Designing a minibinder against a winged helix-turn-helix regulator

The target is a winged helix-turn-helix transcriptional regulator from Sphingomonadales.

Target sequence: MMNVAYKGLHFANCNDVAPILYRLAEKWPILVMMVLATGPRHFNQLRREAEGISQRMLTRTLRTLERDGLVSRTVQDTCPPRVDYALTSLGESFRDPIAALGTWALHHVHDIRRAQLRYDRLQAEA

Starting binder sequence: SEVLRGAEEIIRILEELRREVREGKGLDQEKIREVKRKFKRVVKLSGGPFNKAAPYVLFFIAQAQREKDPKKILAHLEAILMLVKGLREEAQ

Predicted structure:
Amino acid sequence: MMNVAYKGLHFANCNDVAPILYRLAEKWPILVMMVLATGPRHFNQLRREAEGISQRMLTRTLRTLERDGLVSRTVQDTCPPRVDYALTSLGESFRDPIAALGTWALHHVHDIRRAQLRYDRLQAEA
Amino acid sequence: SEVLRGAEEIIRILEELRREVREGKGLDQEKIREVKRKFKRVVKLSGGPFNKAAPYVLFFIAQAQREKDPKKILAHLEAILMLVKGLREEAQ
Repeated sequence: MMNVAYKGLHFANCNDVAPILYRLAEKWPILVMMVLATGPRHFNQLRREAEGISQRMLTRTLRTLERDGLVSRTVQDTCPPRVDYALTSLGESFRDPIAALGTWALHHVHDIRRAQLRYDRLQAEA
Repeated sequence: SEVLRGAEEIIRILEELRREVREGKGLDQEKIREVKRKFKRVVKLSGGPFNKAAPYVLFFIAQAQREKDPKKILAHLEAILMLVKGLREEAQ
């Protein structure tokens, strides 16, 4: 599908927006941003707080978020050098979308569970 | 257990905060800081499910602390309550 040049309108160019949505809808990017929303962290702190993430996956996640301009990486002139990760102002702007998605999921978890149980019963009877 | 009692105390304070916001009194910043301190303590004592839930609980605490709209504050408090109540059930 060809999209015409798009000036400040919402979701008019799927080729530009969809990859961003896919990256931001993943478990680890969301979780890392939620942790950083409570303050800057160095790598090992993030790994501990995002329990279950591998070192390789955290590295990849941070690089992606940094490339997207959502996370800043700062090398401190300390001995030994310390690397801090923090949300940028663009990253901070994602707090409200994350909170909205989270509260929606929490408010509807029981409805979703009921639907899952109904589906599973019907599939077992087939 | 100390984990279960900690979770119950956190729930009690959250319910007080919810009532106060519903009454138009705003979010008591000292009480929400106490919730954060007690939650971090319980995480340290218990591990496991509390560790996995911690980023979510702490995120919603931070959102509540920053928010000015009473309706949004209540939504964040409800999110925290649901998460901690779920953890309490798991700890029993």

All structures and binding effects described here come from computation, and none has been measured.

Trial 1. Going by predicted binding, is F60Y in the starting binder a substitution to regret?

Result: No, predicted binding improves. On the binder's helix 3, F60 rests against target A99, G102 and T103. Y60 still packs against A99 and adds hydrogen bonds to T103 and to the backbone of A99 and T103. The added hydroxyl probably helps by pairing with polar groups that a bare ring leaves unused. This design becomes the current lead.

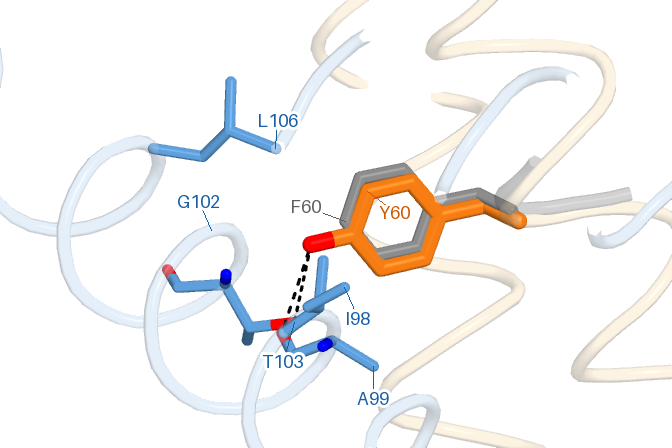
F60Y, with the old side chain in gray, the new one in orange, and target I98, A99, G102, T103 and L106 in blue. Only one of the repeated predictions is pictured each time, with dashes for its possible hydrogen bonds; the text counts only contacts that most of the models share.

Trial 2. Is N51R+Q63E+M82I likely to strengthen binding?

Result: Yes, stronger binding is predicted. On helix 3, binder N51 only grazes target E51, whereas R51 packs against it and forms a salt bridge. Binder E63 trades the hydrogen bonds of Q63 with target R95 and D96 for a salt bridge to R95, though it sits near the like charge of D96. On helix 4, I82 covers target L106 and H107 as M82 does. The unchanged binder R66 also gains a salt bridge to target D96. Charge pairing plausibly explains the gain, but no single substitution can be credited. All three pass into the current lead.

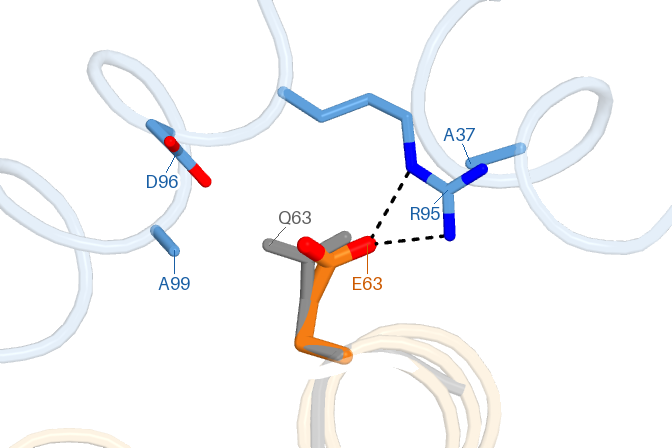
Q63E beside target A37, R95, D96 and A99.

Trial 3. Is predicted binding lost with L58F?

Result: No, it is computed to stay about the same. Leucine and phenylalanine at this helix 3 position both just brush target T38, so the ring seems to find no extra surface to cover. The current lead keeps L58.

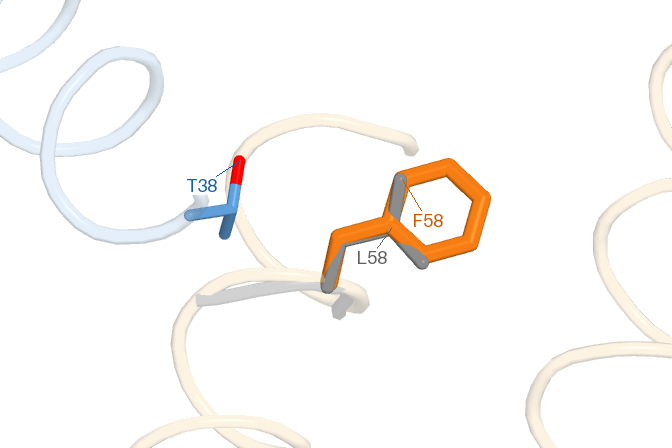
L58F beside target T38.

Trial 4. What is the predicted binding outcome of Q29R+L58F+H76Y?

Result: No meaningful shift is predicted. Binder position 29, on helix 2, has no lasting contact with the target in either form, and F58 again only skims target T38. On helix 4, H76 hardly reaches target A99, while Y76 packs against A99 and T103. Binder K52 gains contact with target E51, and binder Y60 gains packing against target G102 and T103 but loses a hydrogen bond to T103. These gains and losses may cancel. None of the substitutions is kept.

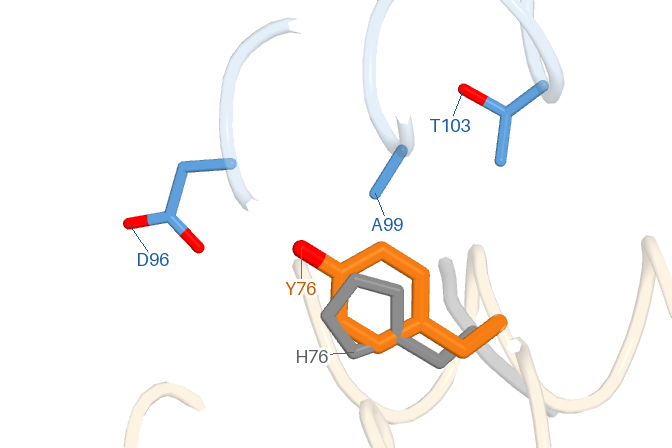
H76Y with target D96, A99 and T103.

Trial 5. Would ordering E63D+R66Q+L83Q be cause for regret, as far as predicted binding goes?

Result: Probably, since predicted binding gets far worse. Binder D63 keeps the salt bridge to target R95 and stays near target D96. Binder Q66, on helix 3, sheds the arginine's like-charge encounter with R95, but also its salt bridge to D96 and most of its packing against R95. On helix 4, Q83 still meets target L106, now setting a polar amide against a hydrophobic side chain. The lost bridge and the mismatch are both plausible costs, which this trial cannot separate. The current lead stands.

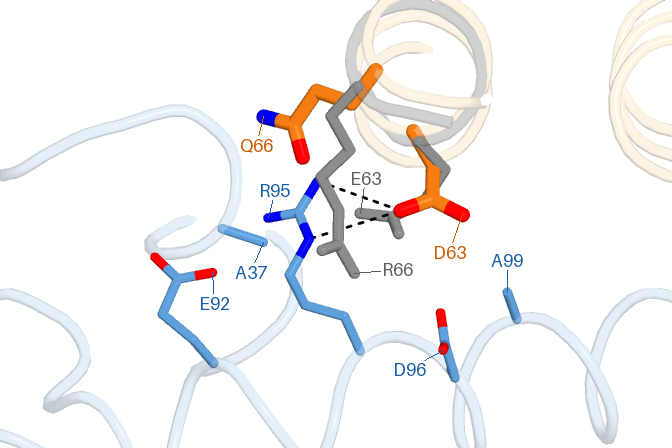
E63D+R66Q among target A37, E92, R95, D96 and A99.

Trial 6. Is P55R expected to strengthen binding?

Result: No, it is predicted to weaken binding greatly. Binder P55, on helix 3, sits against target L31 and V35. R55 keeps only L31, and binder R51 stops packing against target E51. A long, charged side chain probably fits this hydrophobic patch less well than compact proline. P55 stays.

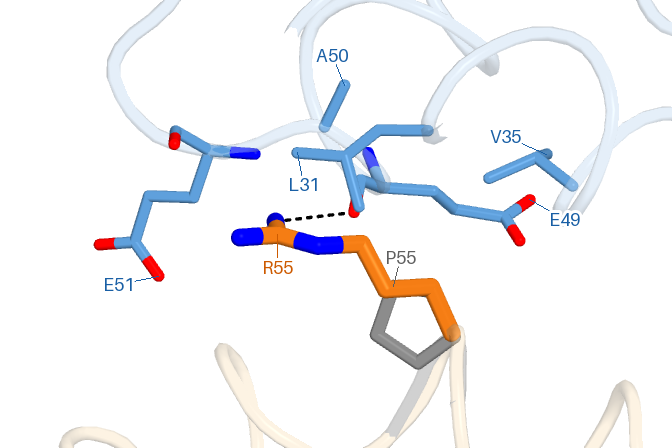
P55R with target L31, V35, E49, A50 and E51.

Trial 7. Does F59H cost the design any predicted binding?

Result: Yes, predicted binding declines sharply. In the current lead, F59 on helix 3 nestles among target M34, A37, I98 and A99. The histidine variant cannot be placed on the target with confidence, so its contacts are unknown. A smaller, more polar ring is presumably a poor match for these nonpolar neighbours. F59 is retained.

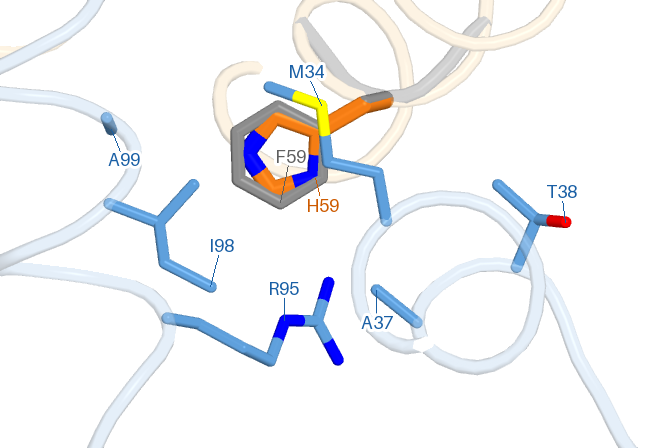
F59H laid onto the earlier design's pose, with target M34, A37, T38, R95, I98 and A99.

Trial 8. What does R51I+F59W+E63V do to predicted binding?

Result: A large reduction is predicted, and no reliable bound arrangement emerges. Nonpolar I51 and V63 cannot make the salt bridges that binder R51 and E63 form with target E51 and R95. Tryptophan may also be too bulky for the site F59 fills between target M34, A37, I98 and A99. Any of these could contribute, and all three substitutions are dropped.

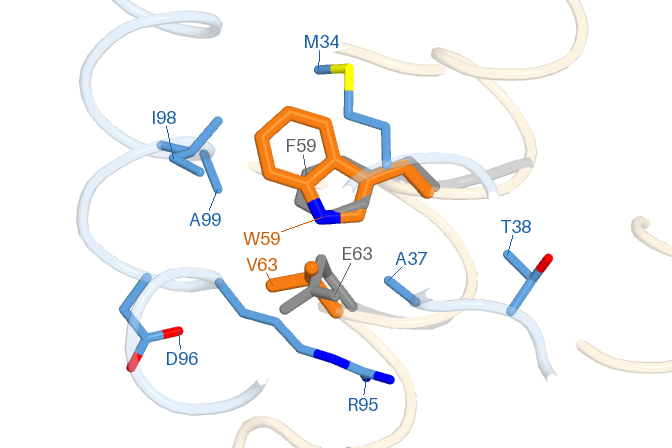
F59W+E63V with target M34, A37, T38, R95, D96, I98 and A99.

Trial 9. Is L58A a substitution to regret, in terms of predicted binding?

Result: Not really, as predicted binding is essentially unchanged. Binder A58, like leucine, makes only glancing contact with target T38. With both a larger and a smaller side chain tolerated, position 58 appears to contribute little. The current lead is unchanged.

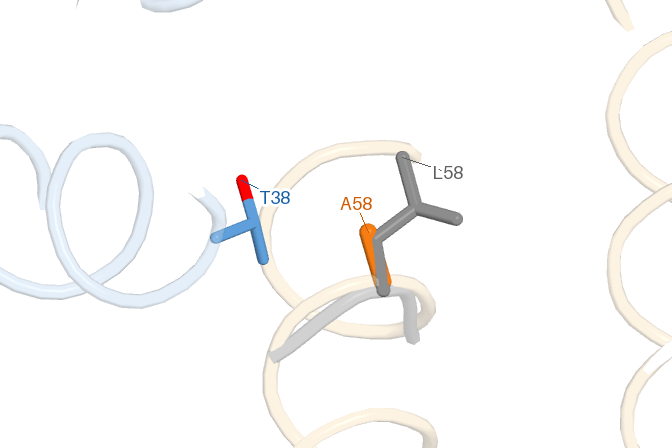
L58A beside target T38.

Trial 10. Is K44R+Y56A+A75S likely to tighten binding?

Result: Yes, modelled binding improves. Binder position 44, on helix 2, makes no steady contact with the target before or after. On helix 3, Y56 packs against target L31 and M34, while A56 scarcely reaches M34. On helix 4, S75 picks up a faint contact with target T103 that alanine lacks, and binder K52 now leans on target E51. These contacts do not readily explain the gain, though they suggest that the ring at position 56 is dispensable. All three substitutions join the current lead.

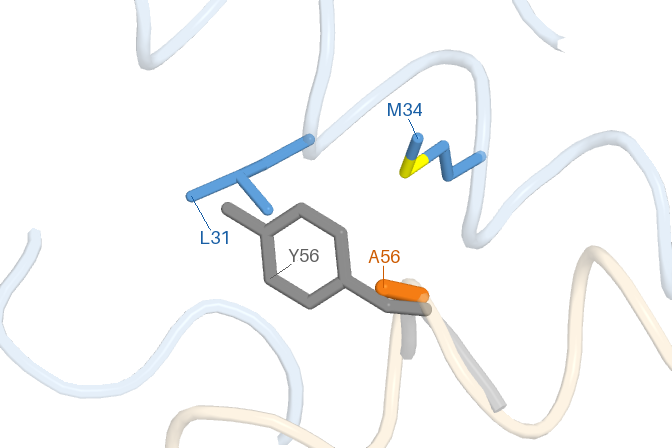
Y56A beside target L31 and M34.

Trial 11. Is predicted binding lost with F59W+Y60V+S75N?

Result: Yes, computed binding falls steeply, and the binder's placement becomes uncertain. W59 enlarges the ring that sits among target M34, A37, R95, I98 and A99. V60 removes the ring and hydroxyl that engage target A99 and T103, while N75 alters a marginal contact with T103. Both variants containing W59 fare badly, which hints at a size limit, but neither tests it alone. The current lead stays.

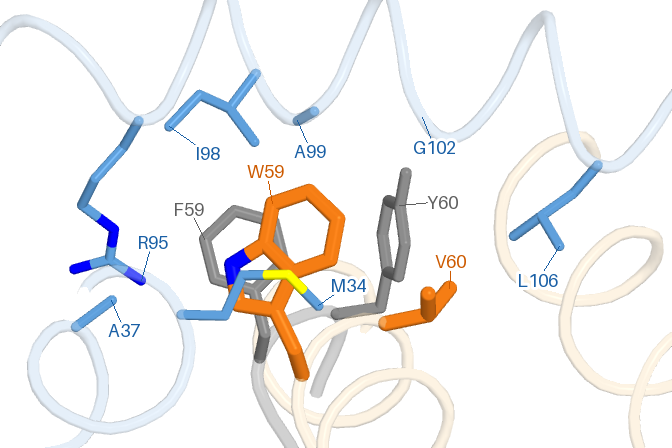
F59W+Y60V with target M34, A37, R95, I98, A99, G102 and L106.

Trial 12. What is the expected binding outcome of K52E?

Result: No appreciable change is predicted. Binder position 52, on helix 3, packs against target E51 as either lysine or glutamate. The lysine forms no salt bridge there, which may be why reversing its charge matters so little. The current lead keeps K52.

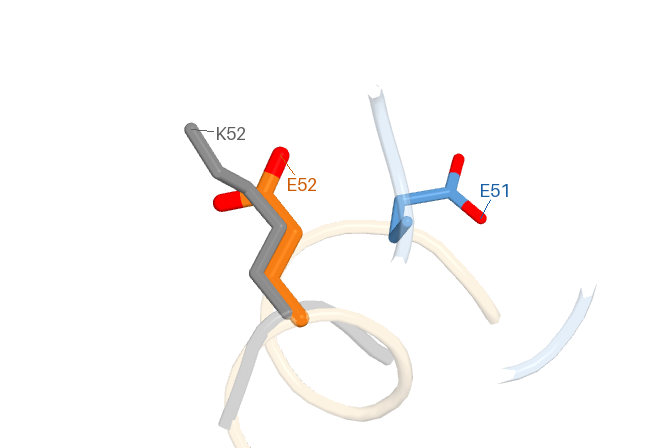
K52E beside target E51.

Trial 13. Judged by predicted binding, would P55H+F59Q+L83V be an order to regret?

Result: Probably, because predicted binding is much worse. No trustworthy complex is obtained, so only the old contacts offer clues. Binder P55 lies against target L31 and V35, F59 fills the site around target M34 and I98, and L83 meets target L106. Making the first two more polar and shortening the third likely erodes hydrophobic packing, although each one's share is unknown. None is carried forward.

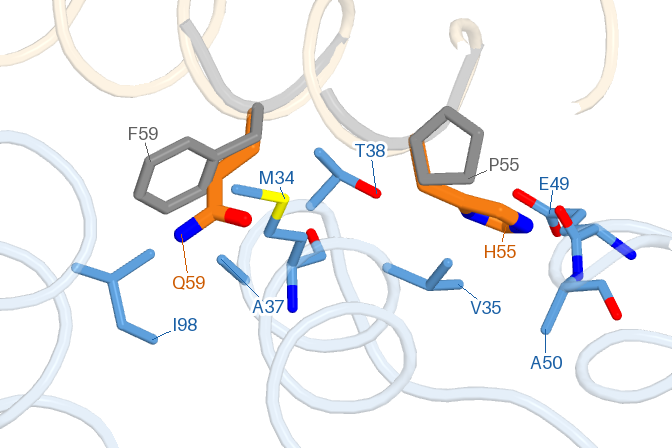
P55H+F59Q laid onto the earlier design's pose, with target M34, V35, A37, T38, E49, A50 and I98.

Trial 14. Is E63K likely to make binding stronger?

Result: No, far weaker binding is predicted. Binder E63 packs against target R95 and forms a salt bridge with it. K63 instead bridges to target D96 and touches target A99, while binder R66 loses both its bridge to D96 and its packing against R95. The lysine seems to take over the partner of R66, leaving R95 without a countercharge from the binder. E63 stays.

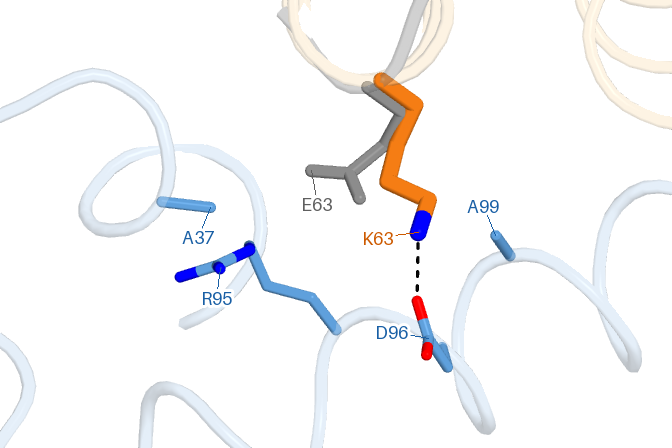
E63K with target A37, R95, D96 and A99.

Trial 15. Does L58E+R66D+A79V give up any predicted binding?

Result: Yes, a large decline is predicted. Binder E58 remains at the fringe of target T38. Binder D66 forms a salt bridge with target R95, replacing the arginine's packing there and its bridge to target D96. On helix 4, V79 packs against target T103 and L106, which A79 only grazes. Binder E63 gains contact with target A99, and binder I82 loses target H107. Acids at both 63 and 66 may crowd too much negative charge near D96, or valine may nudge helix 4 outward, but the contacts do not settle the cause. The current lead stands.

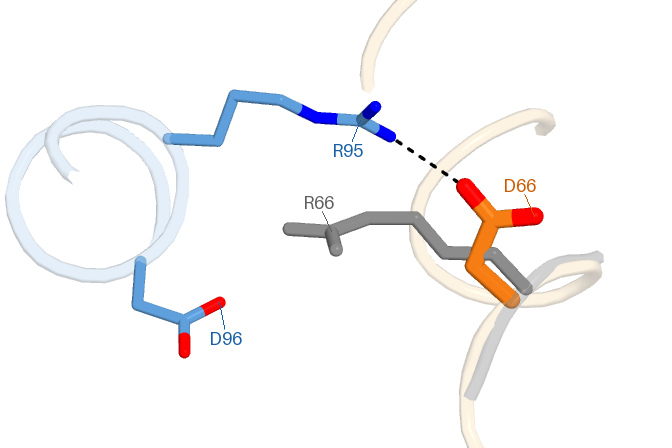
R66D beside target R95 and D96.

Trial 16. What is the predicted effect of K40E+R51K+Y60F on binding?

Result: A reduction is predicted. Binder position 40, on helix 2, has no stable contact with the target either way. Binder K51 still packs against target E51 but lacks the arginine's salt bridge. Binder F60 lies against target A99, G102 and L106, without the tyrosine's hydrogen bonds to A99 and T103. That loss fits trial 1, though the missing salt bridge may matter too. These substitutions are not kept.

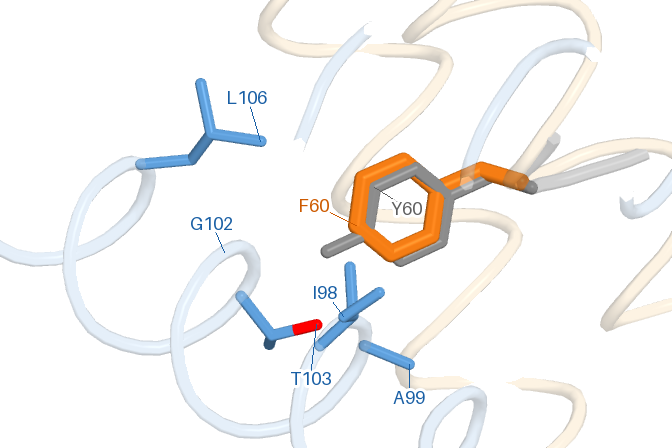
Y60F with target I98, A99, G102, T103 and L106.

The best design overall is the one from trial 10. It carries K44R+N51R+Y56A+F60Y+Q63E+A75S+M82I, has a confidently modelled interface, and is predicted to bind far better than the starting binder.

Final binder sequence: SEVLRGAEEIIRILEELRREVREGKGLDQEKIREVKRKFKRVVRLSGGPFRKAAPAVLFYIAEAQREKDPKKILSHLEAILILVKGLREEAQ

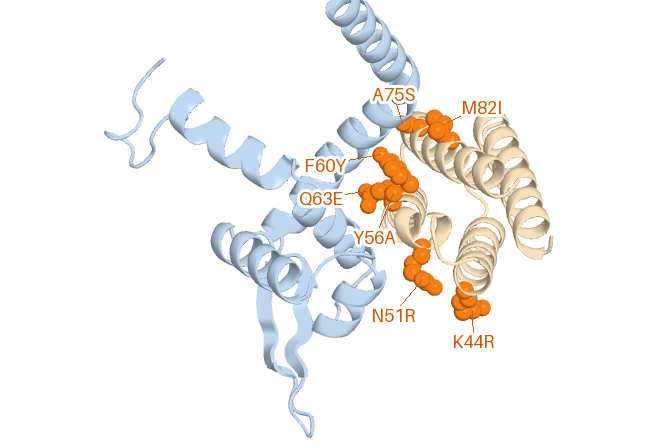
The whole final complex, with the target in pale blue, the binder in pale orange, and side chains that differ from the start as orange spheres.

Against this target, the predictions favor a binder whose helix 3 carries most of the interface. They favor compact proline at 55 against target L31 and V35, phenylalanine at 59 among target M34, A37, I98 and A99, and tyrosine at 60 for hydrogen bonds to target A99 and T103. The best designs also pair charges: binder R51 with target E51, binder E63 with target R95, and binder R66 with target D96. From helix 4, hydrophobic I82 and L83 cover target L106, with I82 also reaching H107. The evidence for positions 51, 66, 82 and 83 comes only from combined substitutions.

Binder positions 52 and 58 tolerate the substitutions tried alone, and 56 needs no large ring. The predictions argue most clearly against arginine at 55, histidine at 59, lysine at 63 and removing the hydroxyl at 60. With less certainty, they also discourage tryptophan or glutamine at 59, replacing R51 or R66, and a polar or shorter side chain at 83.